# Shaping a minibinder against a RelE/ParE family toxin

The target is a type II toxin-antitoxin system toxin of the RelE/ParE family from Sphingomonas, or possibly one domain of it. The site includes an edge strand near its N-terminus, the neighbouring strands and loops, and its C-terminal helix.

Target sequence: MHTVIETNAYLRAAKLAGVDDDERSAIVDLIAENPEAGDIMPGCGGARKLRVAREGGGKSGGYRVVTYFAGEAFPVFLLTVFPKNVKTNLTKDEQNTFAGACKRLTDGLGGR

Starting binder, 80 residues: SSEEFLRLLEEMADEMERLSRRYRELGRRSGLPEEERMRRFMEDAMRIHSEFAPKMRRFPPQKAEVRGEGFRIRVAAPPQ

Predicted structure:
């Protein structure tokens, strides 16, 4: 059993990207079944990026989901989401926000 | 029972909602950067989760959802 927490940032991004309730539920199910899905983003404190496809709307539809998972004892956090077919301009500030938060959190859990 | 599982989940969510409100207020009052608010929210949410998760694991795998202001919690498990 895994707990998935959709953060405020994720909820805002999902609304902007047009992710509907069925798609949000499918994303949670996918991540809860495999919390380590996707690829670790270098320099981001262990945050992962996962491509999620959806067949119901067409083959070009899909999203990229950014997650953080510190280990089995902890929930999986959904940090943000982007549409695959639209160039998503993450600002440097947004990238630094996720990277900084995750890195500090990971450093705090691991001790020194 | 499913009712007790949902009660535990709702209690956990209430704690996380209080947490979310606290960090939003700190952002407004003190200008605490979003990065630091996010880190603190996640850190404290992990602590709260660790208080409830062992109790919730005693129940059969099930799906449930709770919403709070500024977050949403979903519990998901593999199909039986």
């Amino acid at each position: 059993m895994h707990t998935v927490i959709e953060t405020n940032a994720y909820l805002r991004a999902a609304k902007l990207a047009g992710v509907d309730d069925d798609e949000r539920s499918a994303i949670v199910d996918l991540i809860a079944e495999n919390p380590e899905a996707g690829d670790i983003m270098p320099g981001c404190g262990g945050a992962r990026k996962l491509r999620v496809a959806r067949e119901g709307g067409g083959k070009s539809g899909g999203y990229r989901v950014v997650t953080y998972f510190a280990g089995e004892a902890f929930p999986v956090f959904l940090l943000t989401v982007f549409p695959k077919n639209v160039k998503t301009n993450l600002t440097k500030d947004e990238q630094n926000t996720f990277a900084g938060a995750c890195k500090r959190l990971t450093d705090g859990l691991g001790g020194r | 029972s499913s009712e007790e599982f949902l009660r535990l989940l709702e209690e956990m969510a209430d704690e996380m909602e209080r947490l979310s409100r606290r960090y939003r207020e700190l952002g407004r009052r003190s200008g605490l950067p979003e990065e630091e608010r996010m880190r603190r929210f996640m850190e404290d949410a992990m602590r709260i989760h660790s208080e409830f998760a062992p109790k919730m694991r005693r129940f059969p795998p099930q799906k449930a959802e709770v919403r709070g202001e500024g977050f949403r919690i979903r519990v998901a498990a593999p199909p039986q």

All structures and binding effects described here are inferred by computation, not observed in experiments.

The binder lays its second helix across the target's Phe77, Ala101 and Leu105, and pairs its second strand with the target's edge strand. Each variant mutates the best design so far, called the reference, and is compared with it.

## 1. Met46Lys and Arg72Ala

This variant ranks far worse than the starting design. Binder Met46 lies against target Phe74, Phe77 and Leu109; lysine loses Phe77 and brings a charge to a hydrophobic patch. On the binder's strand, Ala72 retains the backbone hydrogen bond to target Glu6 but gives up arginine's salt bridge to it. Either change could be responsible.

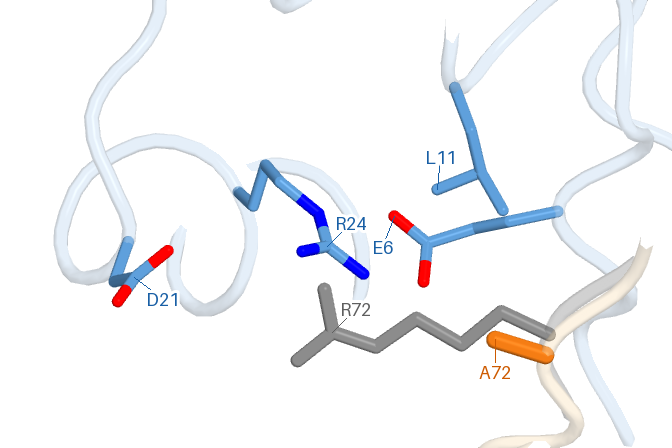
Arg72Ala near target Glu6, Leu11, Asp21 and Arg24, with the old side chain gray, the new one orange and target residues blue. The close-ups each come from a single predicted structure, whose polar contacts are dashed; the text goes by what most predictions agree on, which may be fewer bonds.

## 2. Phe5Leu and Ile73Ser

The predicted effect is strongly negative, and no reliable binding arrangement emerges. In the reference, binder Phe5 touches target Met1, while binder Ile73 only grazes the edge strand. Such modest contacts do not explain the result, though shrinking these hydrophobic side chains might unsettle the binder's own fold.

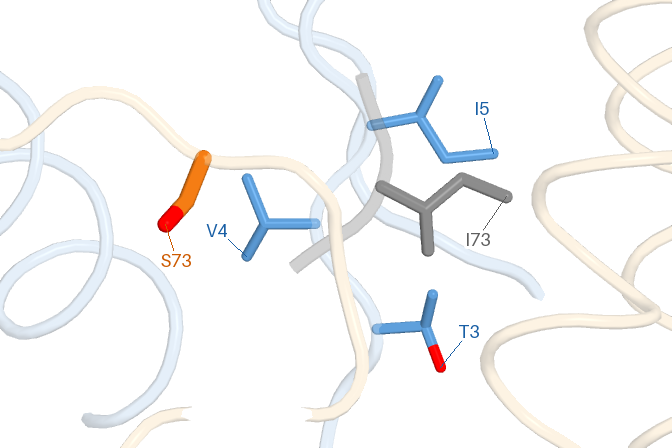
Ile73Ser beside target Thr3, Val4 and Ile5, with the variant superimposed on the earlier pose.

## 3. Met16His and Arg74Gln

By the score, this pair is far inferior. In the binder's first helix, Met16 rests on target Ile5, which the more polar histidine hardly reaches. Binder Gln74 preserves the strand pairing with target Val4 and the contact with Val28, but loses the hydrogen bond to Ser25. These small losses do not clearly account for so large a drop.

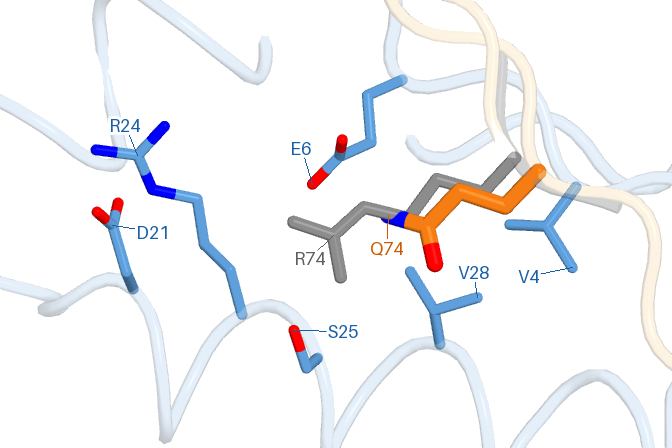
Arg74Gln with target Val4, Glu6, Asp21, Arg24, Ser25 and Val28.

## 4. His49Leu and Arg74Ser

Together these mutations are predicted to be very harmful. His49, in the binder's second helix, hydrogen-bonds to target Thr3 and nestles against Phe74 and Pro75. Leucine gains target Ile5, but cannot form that bond and loses Phe74. Binder Ser74 keeps only the backbone link to target Val4. This variant cannot separate the two effects.

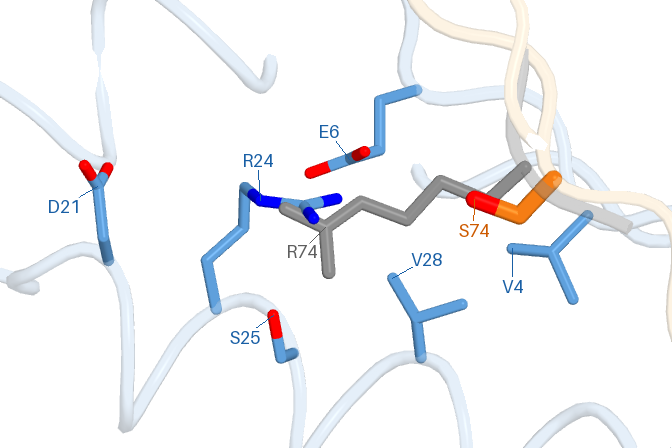
Arg74Ser with target Val4, Glu6, Asp21, Arg24, Ser25 and Val28.

## 5. Met16Ile and Glu43Phe

The ranking is about the same, so the starting design remains the reference. Binder Ile16 has only a marginal contact with target Ile5. Phenylalanine at binder position 43 seems a better match than glutamate for target Leu105, yet it reaches no additional partner.

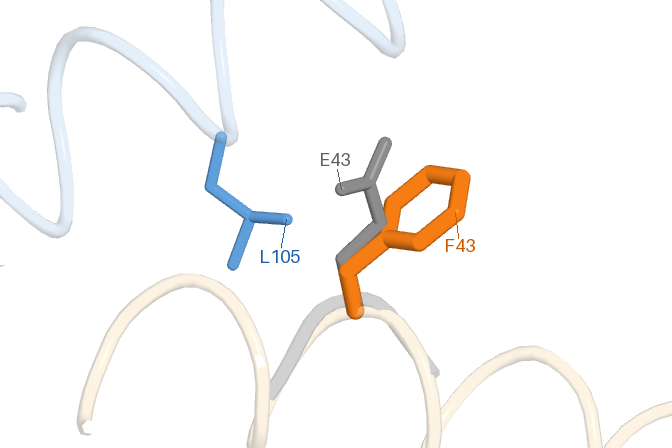
Glu43Phe beside target Leu105.

## 6. Glu35Ala and Glu43Leu

This variant ranks better and becomes the reference. Both mutations remove a charge facing the target's C-terminal helix. Binder Ala35 still meets target Thr97 and Gly100, though no longer Ala101, while binder Leu43 extends beyond target Leu105 to Gly108 and Leu109.

Binder Arg39 now hydrogen-bonds to the backbone of target Ala101, Lys103 and Arg104, and no longer crowds the positive charge of Arg104. These gains plausibly outweigh the lost salt bridge between binder Glu36 and target Arg104.

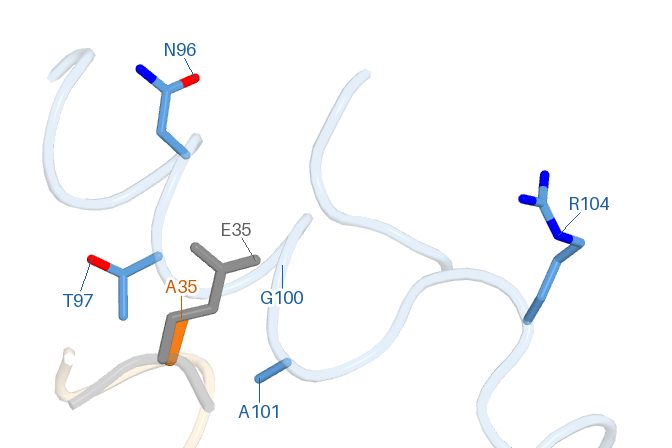
Glu35Ala with target Asn96, Thr97, Gly100, Ala101 and Arg104.

## 7. His49Leu and Arg72Ala

The predicted effect is negative. Binder Leu49 touches target Ile5 and Pro75 but loses Thr3 and Phe74. Binder Ala72 forfeits salt bridges to target Glu6 and Asp21, although binder Arg74 takes over the one to Glu6. Polar interactions are removed at both positions, so neither can be singled out.

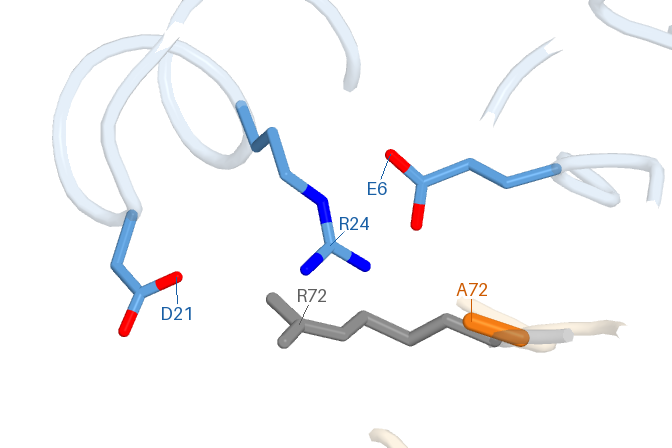
Arg72Ala with target Glu6, Asp21 and Arg24.

## 8. Met38Leu and Glu51Arg

Superior by the score, this variant is the new reference. Binder Leu38 retains methionine's contacts with target Leu79, Phe98 and Ala101 and adds Thr7, suggesting that its branched shape fits this largely nonpolar patch. Binder position 51 has no persistent target contact before or after, although its charge reversal could matter indirectly.

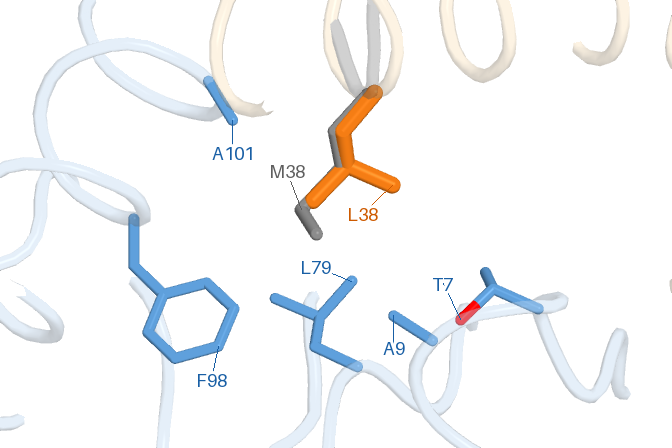
Met38Leu among target Thr7, Ala9, Leu79, Phe98 and Ala101.

## 9. Arg39Ile and His49Ser

This combination ranks far worse. Binder Ile39 still lies on the target's C-terminal helix, but its hydrocarbon side chain cannot replace arginine's hydrogen bonds to the backbone. Binder Ser49 loses target Thr3 and Phe74, keeping only Pro75. Binder Leu38 also slips away from target Leu79 and Phe98, so the disruption appears to spread.

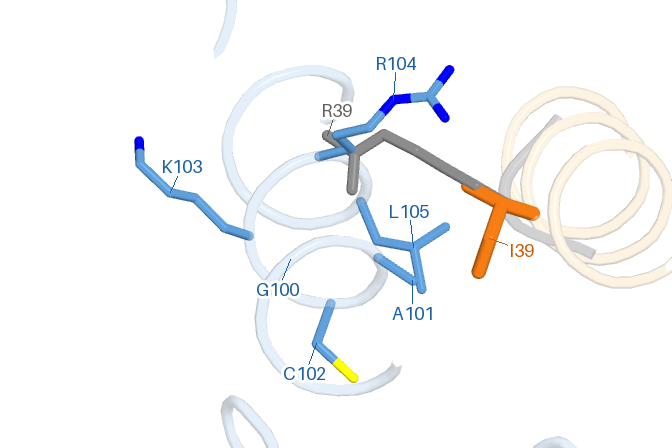
Arg39Ile beside target Gly100 through Leu105.

## 10. Ser30Glu and Arg74Ser

The pair is predicted to be helpful and is carried forward. Position 30, in the binder's first helix, makes no lasting target contact with either side chain. Binder Ser74 gives up arginine's contact with target Val28 and its salt bridge to Asp29, but stays paired with Val4. Elsewhere, binder Arg39 adds a hydrogen bond to the backbone of target Gly100.

The local contacts do not explain the gain. Still, Arg74Ser also appears in variant 4, which makes His49Leu the likelier cause of that earlier drop.

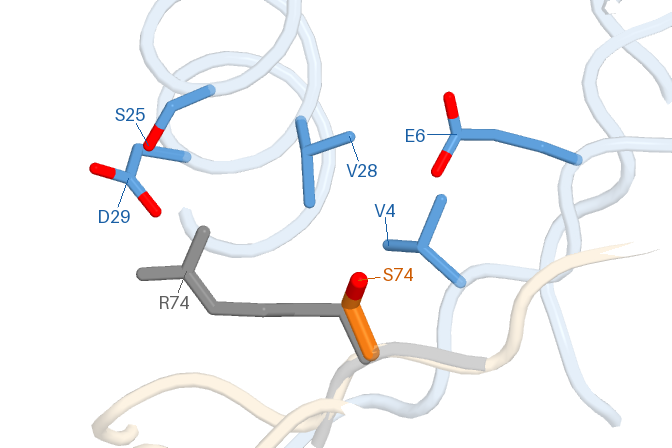
Arg74Ser with target Val4, Glu6, Ser25, Val28 and Asp29.

## 11. His49Tyr and Arg72Thr

These mutations are predicted to be harmless but bring no clear gain, and the reference stays. Binder Tyr49 preserves the hydrogen bond to target Thr3 and the contacts with Phe74 and Pro75, and adds Ala73. Like histidine, it combines a ring with a polar group. Binder Thr72, a residue well suited to strands, remains paired with target Glu6 while withdrawing from Arg24.

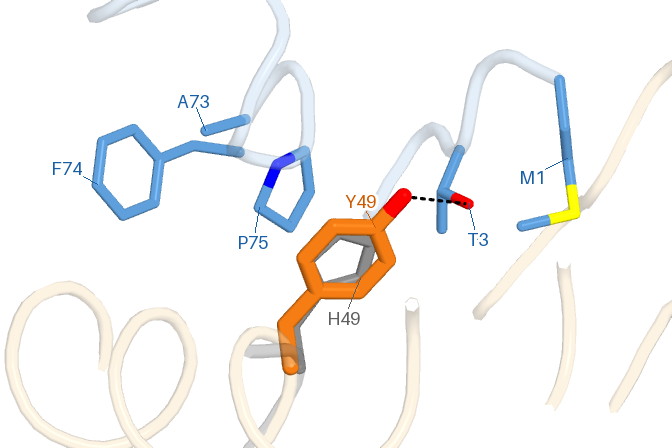
His49Tyr with target Met1, Thr3, Ala73, Phe74 and Pro75.

## 12. His49Tyr and Ser50Leu

The predicted effect is neutral, and neither mutation is kept. Binder Tyr49 again maintains the bond to target Thr3. Next to it in the helix, Leu50 settles against target Phe74, which serine only brushes. Extra hydrophobic contact does not automatically improve a design.

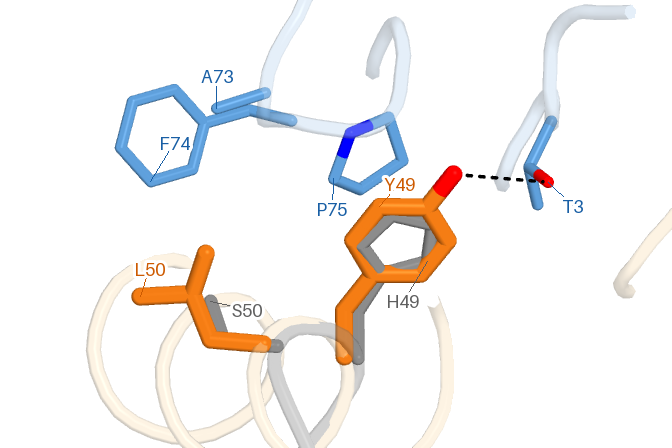
His49Tyr and Ser50Leu with target Thr3, Ala73, Phe74 and Pro75.

## 13. Leu38Val and Arg72Pro

The variant is far inferior by the score, and the binder adopts a different pose. Binder Val38 leaves the patch around target Phe98 and meets Phe74 instead. Binder Pro72 loses target Glu6 and only skims Ala53. Proline has no backbone NH and may break the strand pairing, while valine is shorter than leucine and less favorable in a helix.

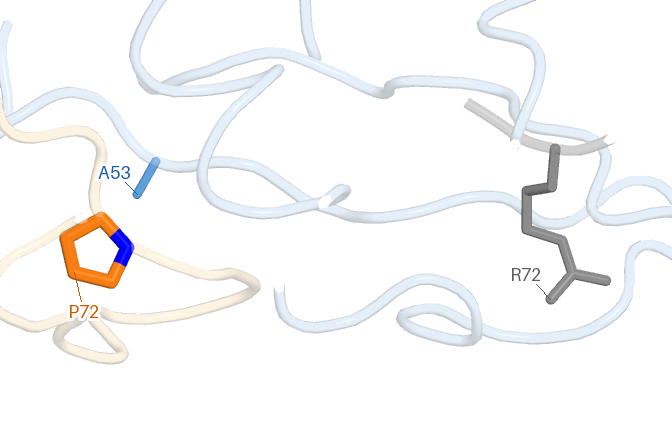
Arg72Pro near target Ala53, with the old binder superimposed on the new pose.

## 14. Met16Gln and Ala45Met

The ranking hardly moves, leaving the reference in place. Binder Gln16 lets go of target Ile5, while Met45, in the second helix, reaches Ile5 and keeps alanine's contact with target Phe77. One side chain may be compensating for the other. The backbone hydrogen bond between binder Ala76 and target His2 is lost.

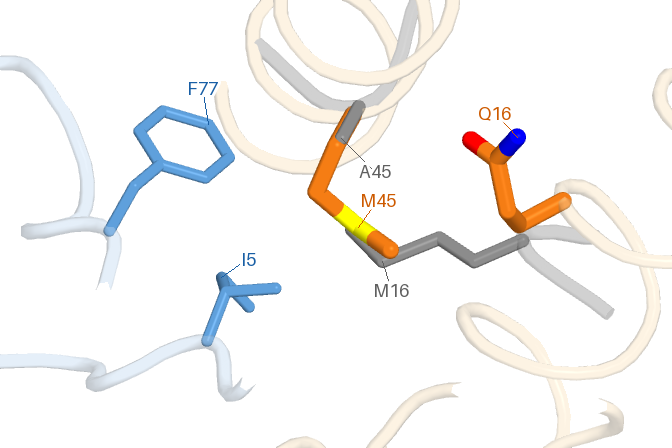
Ala45Met and Met16Gln with target Ile5 and Phe77.

## 15. Met16Ile and His49Ile

Here the predicted effect is strongly negative. Binder Ile16 has no stable target contact, and binder Ile49 touches target Ile5 and Pro75 but loses Thr3 and Phe74. Met16Ile is tolerated in variant 5, so suspicion falls on position 49, where every replacement lacking a polar ring occurs in a poorer variant.

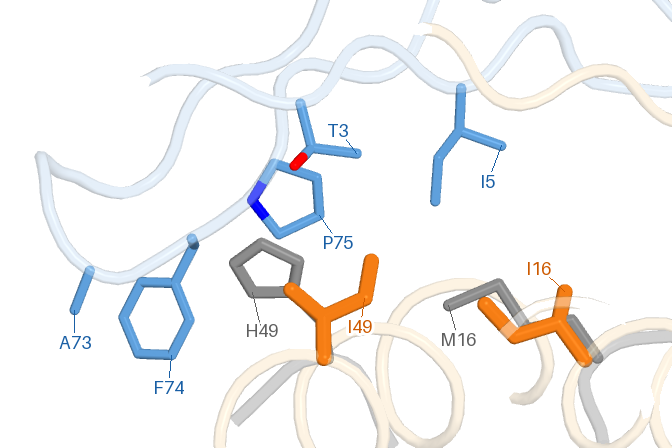
His49Ile and Met16Ile with target Thr3, Ile5, Ala73, Phe74 and Pro75.

## 16. Leu43Glu and Ser74Arg

Restoring these two starting residues ranks worse. Binder Glu43 loses target Gly108 and Leu109. Binder Arg39 again crowds target Arg104 and loses its bonds to Gly100 and Ala101. Binder Arg74 regains target Val28, evidently without making up the difference. The pattern supports leucine at position 43, though it does not isolate it.

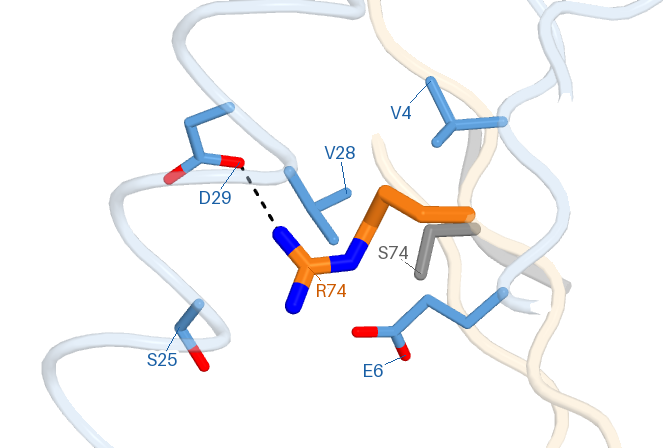
Ser74Arg with target Val4, Glu6, Ser25, Val28 and Asp29.

## The final design and what the target favors

The best design is variant 10, which carries Ser30Glu, Glu35Ala, Met38Leu, Glu43Leu, Glu51Arg and Arg74Ser. It ranks far better than the start, and its interface is predicted with confidence.

Final sequence: SSEEFLRLLEEMADEMERLSRRYRELGRREGLPEAERLRRFMLDAMRIHSRFAPKMRRFPPQKAEVRGEGFRISVAAPPQ

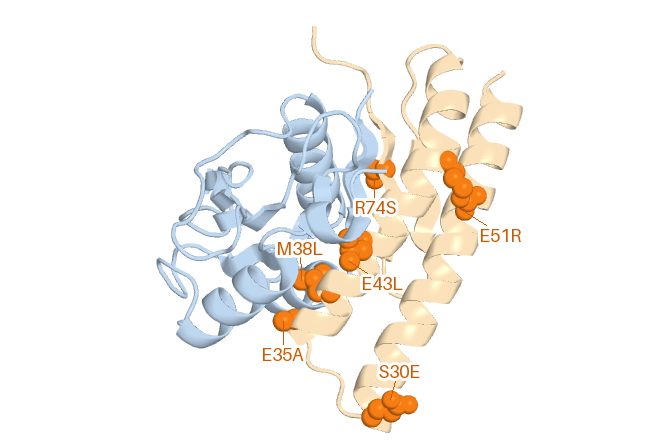
The final complex, with the target pale blue, the binder pale orange and side chains that differ from the start as orange spheres.

The predictions favor a binder helix with a hydrophobic face: Leu38 against target Leu79 and Phe98, Met42 and Met46 over target Phe77 and Leu105, and Leu43 reaching target Leu109. Beside these, they favor a small residue at binder position 35 and Arg39 bonding to the backbone at the end of the target's helix. Binder position 49 appears to need a ring that can hydrogen-bond to target Thr3, either histidine or tyrosine.

The binder's strand pairs with target Glu6, Val4 and His2 through the backbone of positions 72, 74 and 76. Long side chains seem dispensable here, since Thr72 and Ser74 are both accommodated.

Because the mutations come in pairs, the cautions are inferences. The predictions argue against charges at binder positions 43 and 46, aliphatic or small residues at 49, and losing the hydrogen bonds of Arg39. They also disfavor proline in the pairing strand and shrinking the hydrophobic residues at binder positions 5, 38 and 73.